# A helical minibinder against an SMI1/KNR4 family protein

The starting design was a 67-residue minibinder that laid two helices and an N-terminal loop against an SMI1/KNR4 family protein from Bacteroidota.

Target: MTNKINEMLAMYGLREEGNLGAMLDESWDDDAVRKYCRDVLATYPDLKKETWIVGIEGGDYIYSFGGNFVFITDDIWSFNVVATQPVLALLAESMVALRERQRNDTQQ

Starting binder: NRRRRFFTRKERLIRSKKWIAKKLQEFEDASGGGDDDDDDDDEEQYRTLKKYYKEVKKLLAAVEAAQ

Co-folded model of the target and the binder:
């Protein structure tokens, strides 16, 4: 498992330098992170699932979009996204903006 | 990062079942839109996920019957 994760990260030039959860405040639970990360990624027309490996309690995924790669570990405990700092910042900012837009829409 | 929580065996099975069901739905939603695609790895993972779903359901039913 750890060796497989390292092989996937090396294949795409990634290192465990940070994760998406560290970019978000305490108002973001795992369900919100999962929903908005998926919704933001779906806005990229070139989004591609490069690979995925599933287990009984979770899976590991590599996605690409616009020449960027994200590594996702999603399991029964948590949801983590590993990417370069610019990509993490882009995702976090987009997720915050999308959630705020949806909150404003529902309070009309 | 969030602290990992302890789950009982039954709780892990319930969560695993929900997680797998969600992933199966996501795969089916994506492939229903145009799947002339030829990625054998995706099909293998989908078959593996269906296999795990059956095993988790069986194990959860056994745990519930023993209560």
């Amino acid at each position: 498992m750890t060796n497989k994760i390292n092989e996937m990260l090396a294949m795409y030039g990634l290192r465990e330098e940070g994760n998406l959860g560290a970019m978000l405040d305490e108002s973001w639970d795992d369900d919100a992170v999962r929903k908005y990360c998926r919704d933001v990624l779906a806005t990229y027309p070139d989004l591609k699932k490069e690979t995925w490996i599933v287990g009984i309690e979770g899976g590991d995924y590599i996605y690409s979009f616009g020449g960027n790669f994200v590594f996702i570990t999603d399991d029964i405990w948590s949801f983590n996204v590993v990417a370069t700092q610019p990509v993490l910042a882009l995702l976090a900012e987009s997720m915050v903006a999308l959630r705020e837009r949806q909150r404003n829409d529902t309070q009309q | 990062n969030r602290r990992r929580r302890f789950f009982t065996r039954k709780e892990r099975l319930i969560r695993s079942k929900k997680w797998i069901a969600k992933k199966l739905q996501e795969f089916e939603d994506a492939s229903g839109g145009g799947d002339d695609d030829d990625d054998d790895d995706d099909e293998e993972q989908y078959r593996t996920l269906k296999k795990y779903y059956k095993e988790v359901k069986k194990l959860l039913a056994a745990v519930e019957a023993a209560q």

All structures and effects here were computed by comparing predicted complexes, and none was measured.

The binder's loop lay beside the target's Ile76 and Trp77. Its first helix ran past the target's Ile56 and Glu57 toward Asp74 and Arg38, setting the binder's Trp19 against the target's Gly58, Gly59, Asp74 and Asp75. The second helix covered the target from Trp52 to Ile56. Each candidate was compared with the baseline, the best design up to that point.

## The first helix and its neighbours

With E26T, the binder's predicted hold on the target was essentially unchanged. Its Glu26 had formed a salt bridge with the target's Arg38. Threonine kept the contact without the charge, suggesting that this ion pair contributed little.

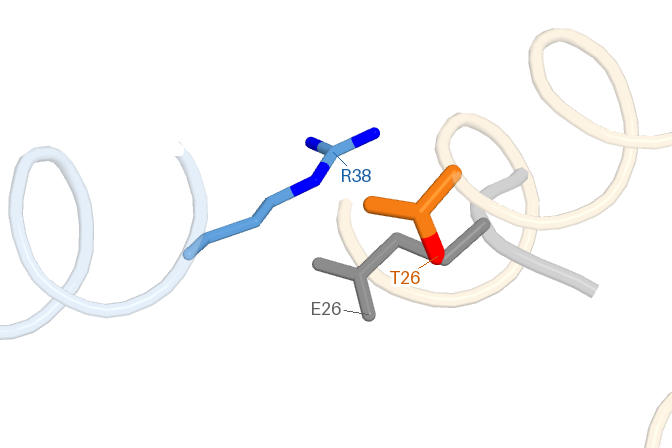
E26T beside the target's Arg38, with the old side chain gray, the new one orange and target residues blue. Each close-up shows one of several predicted models, with close polar atoms joined by dashes; the text follows the consensus of the predictions, so the two can differ.

Given R2Q+R4K+K23D+V56I, the complex was predicted to be far less stable, and the binder could not be placed reliably. K23D turned the salt-bridge partner of the target's Asp74 into a like charge. Repulsion was a plausible cause, though the swaps were not separated.

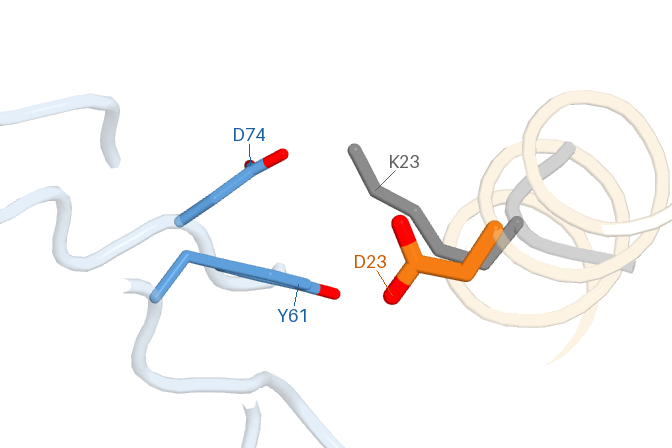
K23D, laid onto the earlier pose, near the target's Tyr61 and Asp74.

When the binder took on R15T, its predicted engagement was severely impaired, leaving no trustworthy pose. Arg15 had rested against the target's Ile76. A short, branched threonine may have covered that side chain poorly or suited the helix less well.

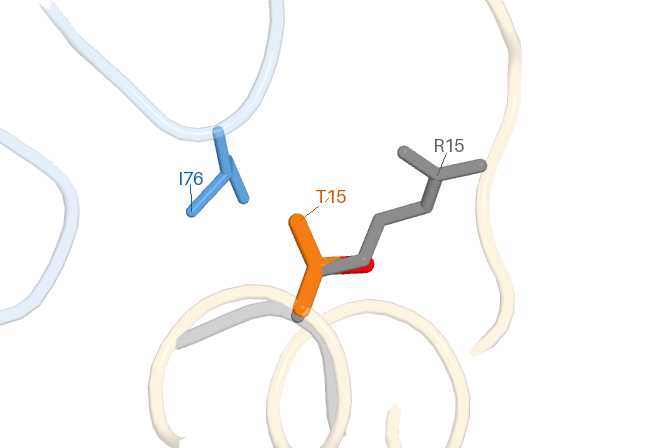
R15T, laid onto the earlier pose, beside the target's Ile76.

For R12D, the computed call was much worse, again without a dependable placement. The binder's Arg12 had paired with the target's Glu57 while lying against Ile76 and Trp77. Aspartate presumably failed at both jobs, being short and negatively charged.

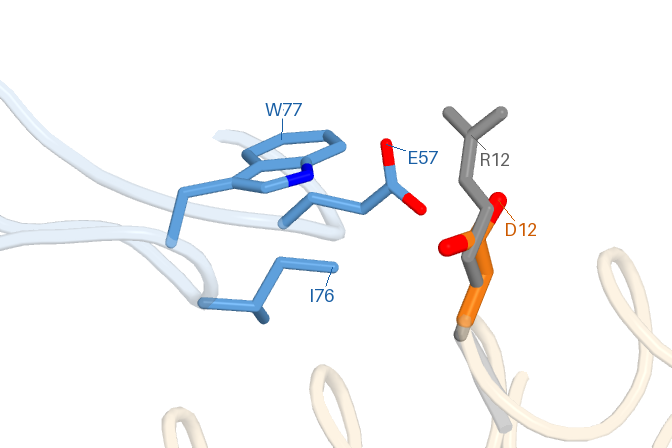
R12D, laid onto the earlier pose, with the target's Glu57, Ile76 and Trp77.

The I20Y mutant showed sharply diminished predicted binding and no settled pose. The binder's Ile20 had made a hydrophobic contact with the target's Ile56, where a tyrosine ring was probably too bulky.

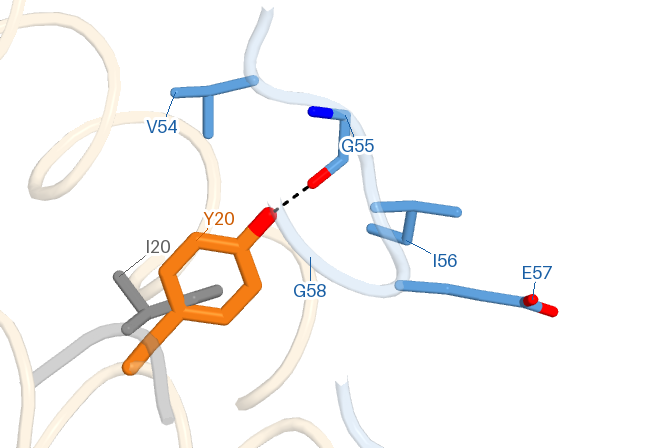
I20Y beside the target's Val54 to Gly58.

With R5K, the modelled hold stayed about the same. This loop residue hydrogen-bonded to the target's Trp77 through its backbone, which lysine did equally well. The baseline remained the starting design.

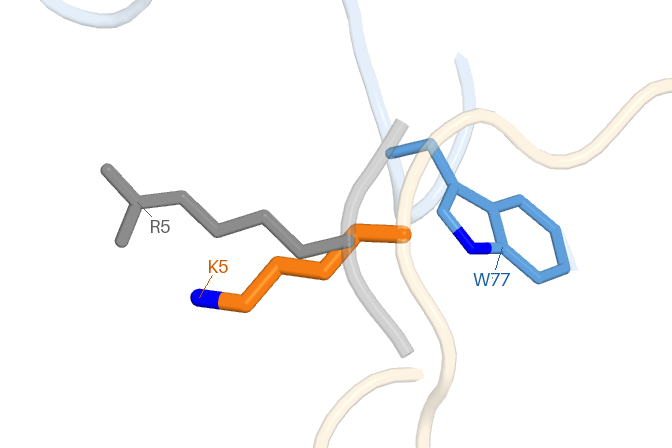
R5K beside the target's Trp77.

Once the binder acquired K23L, the predicted complex was much less stable and its arrangement uncertain. Leucine could not replace the salt bridge from Lys23 to the target's Asp74. Losing that positive charge appeared costly even without an introduced repulsion.

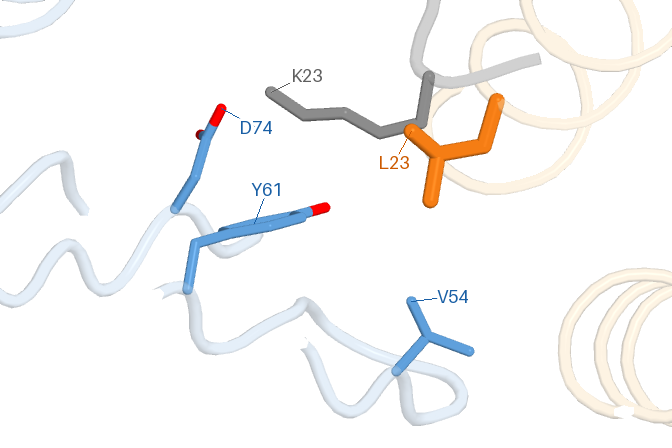
K23L near the target's Val54, Tyr61 and Asp74.

## The second helix and the strand around Trp52

When the binder took on R5W+E26D+D42E+V56D, its computed engagement was badly impaired, with no credible pose. Its Asp42 had hydrogen-bonded to the target's Trp52, and its Val56 had grazed the target's Ile56. Placing a charge by that hydrophobic residue may have hurt, but any of the swaps could have contributed.

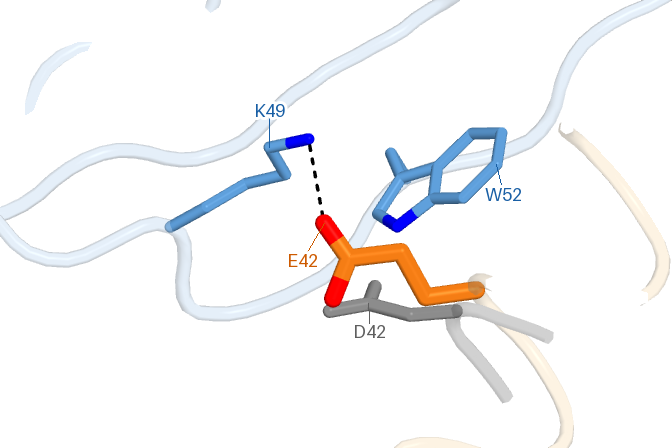
D42E near the target's Lys49 and Trp52.

For S16R+D42F+Q45L+Y52V, the predicted verdict was far worse, and placement was unreliable. The binder's Ser16, Asp42 and Gln45 had hydrogen-bonded to the target's Ile56 backbone, Trp52 and Val54 backbone, respectively, while its Tyr52 covered the target's Gly55 and Ile56. Crowding at position 16 and lost polar contacts were both possible explanations.

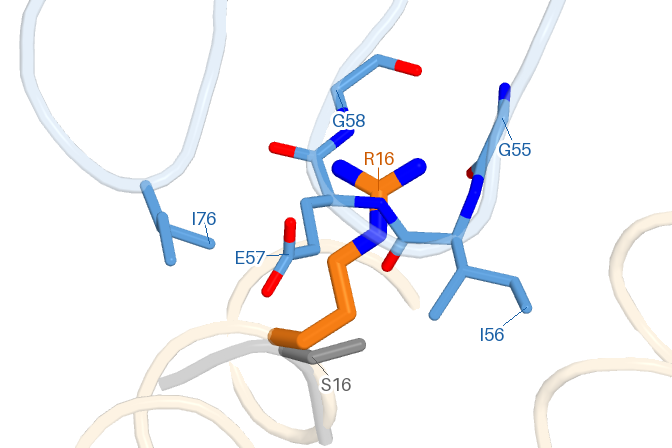
S16R, laid onto the earlier pose, near the target's Gly55 to Gly58 and Ile76.

The Q45E mutant showed enhanced predicted binding and became the baseline. Glutamate gave up glutamine's hydrogen bond to the target's Val54 backbone but stayed against Trp52 and Val54, gaining a salt bridge to Lys49 and a hydrogen bond to Tyr61. A carboxylate of the same reach seemed to suit those partners better than an amide. The binder's Glu44 also settled against the target's Trp52.

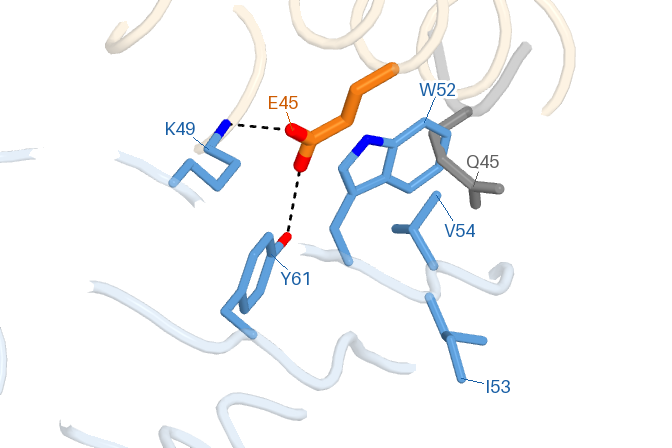
Q45E among the target's Lys49, Trp52, Val54 and Tyr61.

## The loop and both helices

With R4P+F7Y+R12T+V56A, the predicted hold loosened greatly. The binder's positions 4 and 7 now only brushed the target's Trp77, and Thr12 lost the salt bridge to Glu57 and hardly reached Ile76. Ala56 still met the target's Ile56, so the damage probably lay around the loop and position 12.

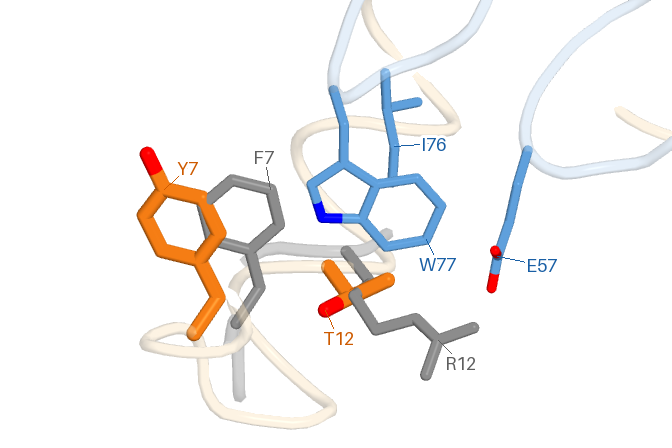
R12T and F7Y near the target's Glu57, Ile76 and Trp77.

Given R4L+R5W+D41M+E44S, the complex was expected to be less stable. The binder's Met41 gained contact with the target's Glu50, Thr51 and Trp52, including a backbone hydrogen bond. However, Ser44 scarcely reached Trp52, and the binder's positions 4 and 5 largely let go of the target's Trp77. Those losses apparently outweighed the gain.

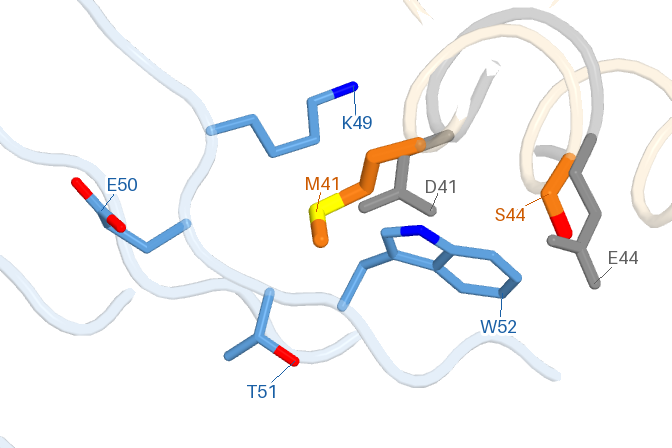
D41M and E44S beside the target's Lys49 to Trp52.

When the binder took on R12Y+K22S+E45D+L49F, its modelled engagement was severely impaired, and no convincing pose emerged. Tyr12 could not form a salt bridge with the target's Glu57, and the shorter Asp45 may have fallen short of the target's Lys49 and Tyr61. The blame could not be apportioned.

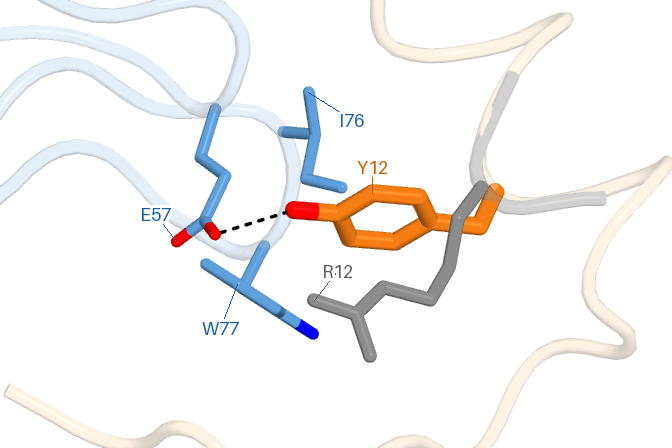
R12Y near the target's Glu57, Ile76 and Trp77.

For R15A+E44M+L49V+V56L, the computed call was much worse. The binder's Ala15, Val49 and Leu56 still touched the target's Ile76, Val54 and Ile56, respectively, though Met44 drew back from Trp52 and Arg12 left Ile76. These modest changes did not explain so large a drop, although replacing Arg15 had already proved costly on its own.

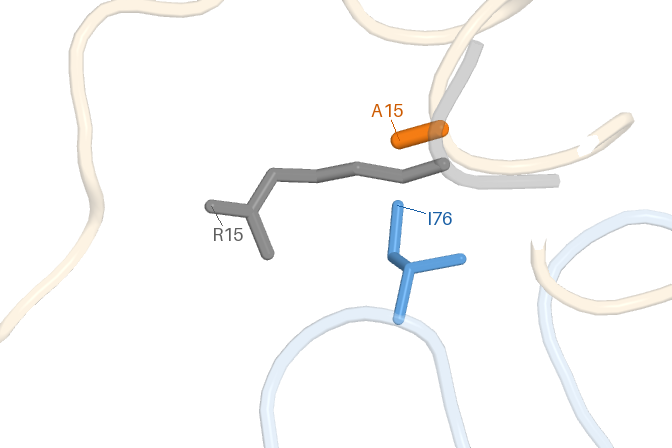
R15A beside the target's Ile76.

The I20L+K22R+D41S+V56A mutant showed enhanced predicted binding and became the baseline, carrying Q45E with it. The binder's Arg22 gained a salt bridge to the target's Asp74 and leaned against Arg34 despite their like charges. Ser41 hydrogen-bonded to the target's Trp52, which Asp41 had only grazed, while Leu20 and Ala56 kept contact with the target's Ile56. The new polar contacts offered a likely explanation, but no swap was tested alone.

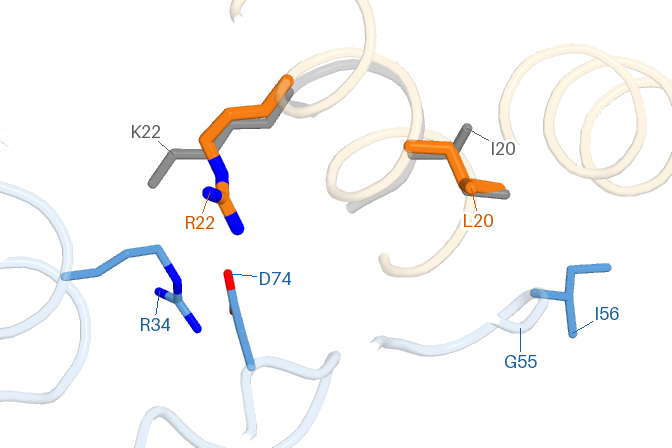
K22R and I20L with the target's Arg34, Gly55, Ile56 and Asp74.

## Around Arg38, Trp77 and Trp52

With E26Q, the predicted hold was about the same. Like threonine earlier, glutamine stayed against the target's Arg38 without a salt bridge, again suggesting that the charge was dispensable.

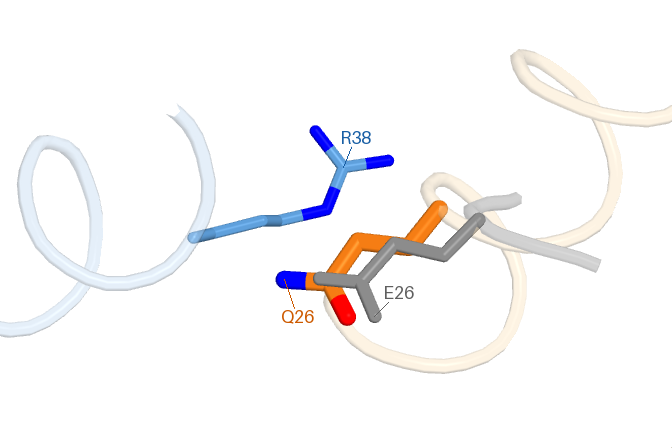
E26Q beside the target's Arg38.

With the binder carrying F7Y, the complex was predicted to be about as stable as before. Tyrosine lost phenylalanine's contact with the target's Ile76 but kept Trp77, so either ring seemed adequate. This made F7Y an unlikely sole cause of the earlier drop in the combination that included it.

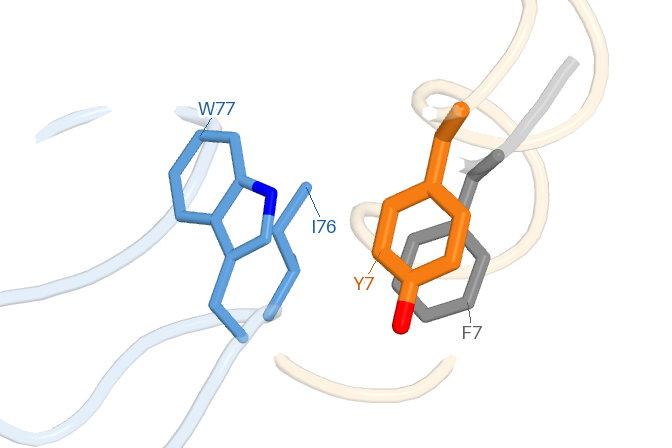
F7Y near the target's Ile76 and Trp77.

When the binder took on R12V, its predicted engagement was impaired. Valine touched the target's Glu57 without an ion pair and no longer reached Ile76 or Trp77, and the binder's Arg5 lost its backbone hydrogen bond to Trp77. Arginine's combination of length and charge probably explained why every candidate replacing it had fared worse.

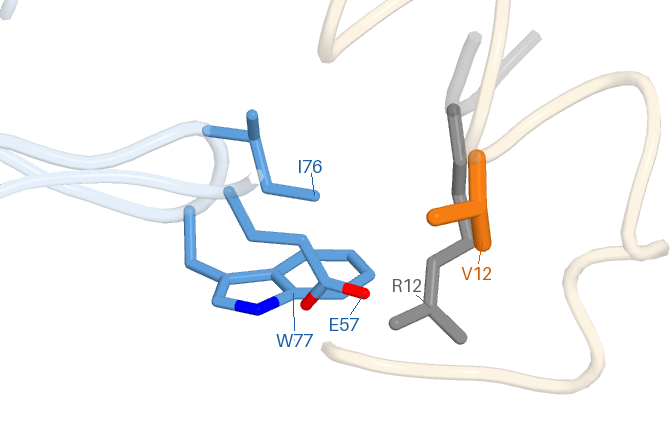
R12V with the target's Glu57, Ile76 and Trp77.

For E44L, the computed call was no real difference. Leucine lay against the target's Trp52 as glutamate had, suggesting that this contact did not depend on charge. The baseline stayed.

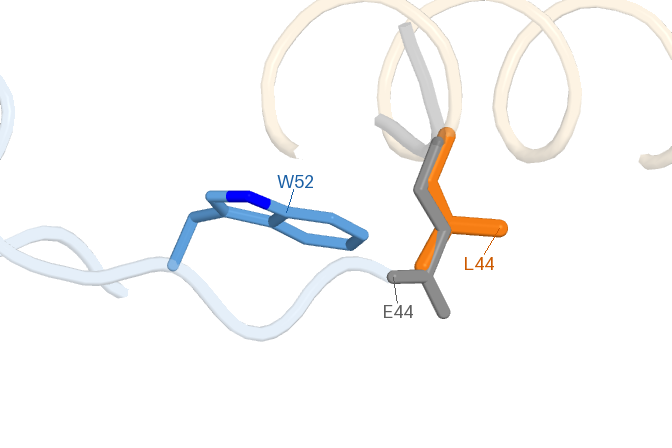
E44L beside the target's Trp52.

## What the target wants

The best design carried I20L+K22R+D41S+Q45E+V56A. It was predicted to bind far better than the start, with a confidently modelled interface.

Final binder: NRRRRFFTRKERLIRSKKWLARKLQEFEDASGGGDDDDDDSDEEEYRTLKKYYKEAKKLLAAVEAAQ

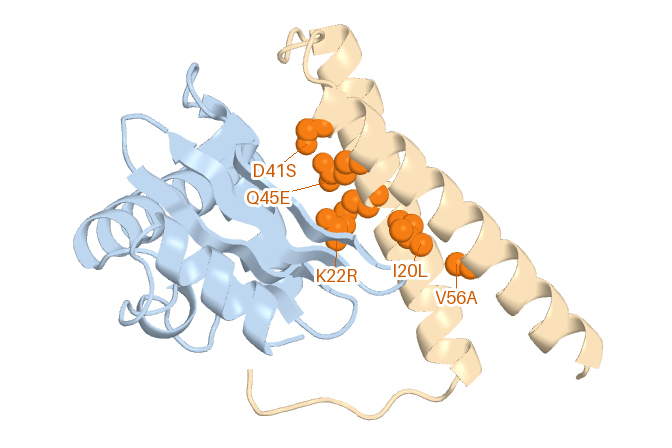
The final complex, with the target pale blue, the binder pale orange and side chains that differ from the start shown as orange spheres.

On the binder's first helix, the predictions favored long, basic side chains: Arg12 pairing with the target's Glu57, Arg15 covering its Ile76, and Lys23 meeting its Asp74. Arg22 joined that last pairing, though only as part of a combined swap. Position 20 suited an aliphatic residue against the target's Ile56. The binder's Trp19 sat centrally but was never varied.

On the second helix, the clearest predicted gain came from glutamate at position 45, reaching the target's Lys49 and Tyr61. Serine at 41 and alanine at 56 were compatible with improvement. The binder's positions 5, 7, 26 and 44 tolerated the single swaps tried.

The predictions argued against shortening Arg12 or Arg15, removing the positive charge at 12 or 23, and placing a bulky ring at 20. Combinations that loosened the binder's loop from the target's Trp77 were also disfavored.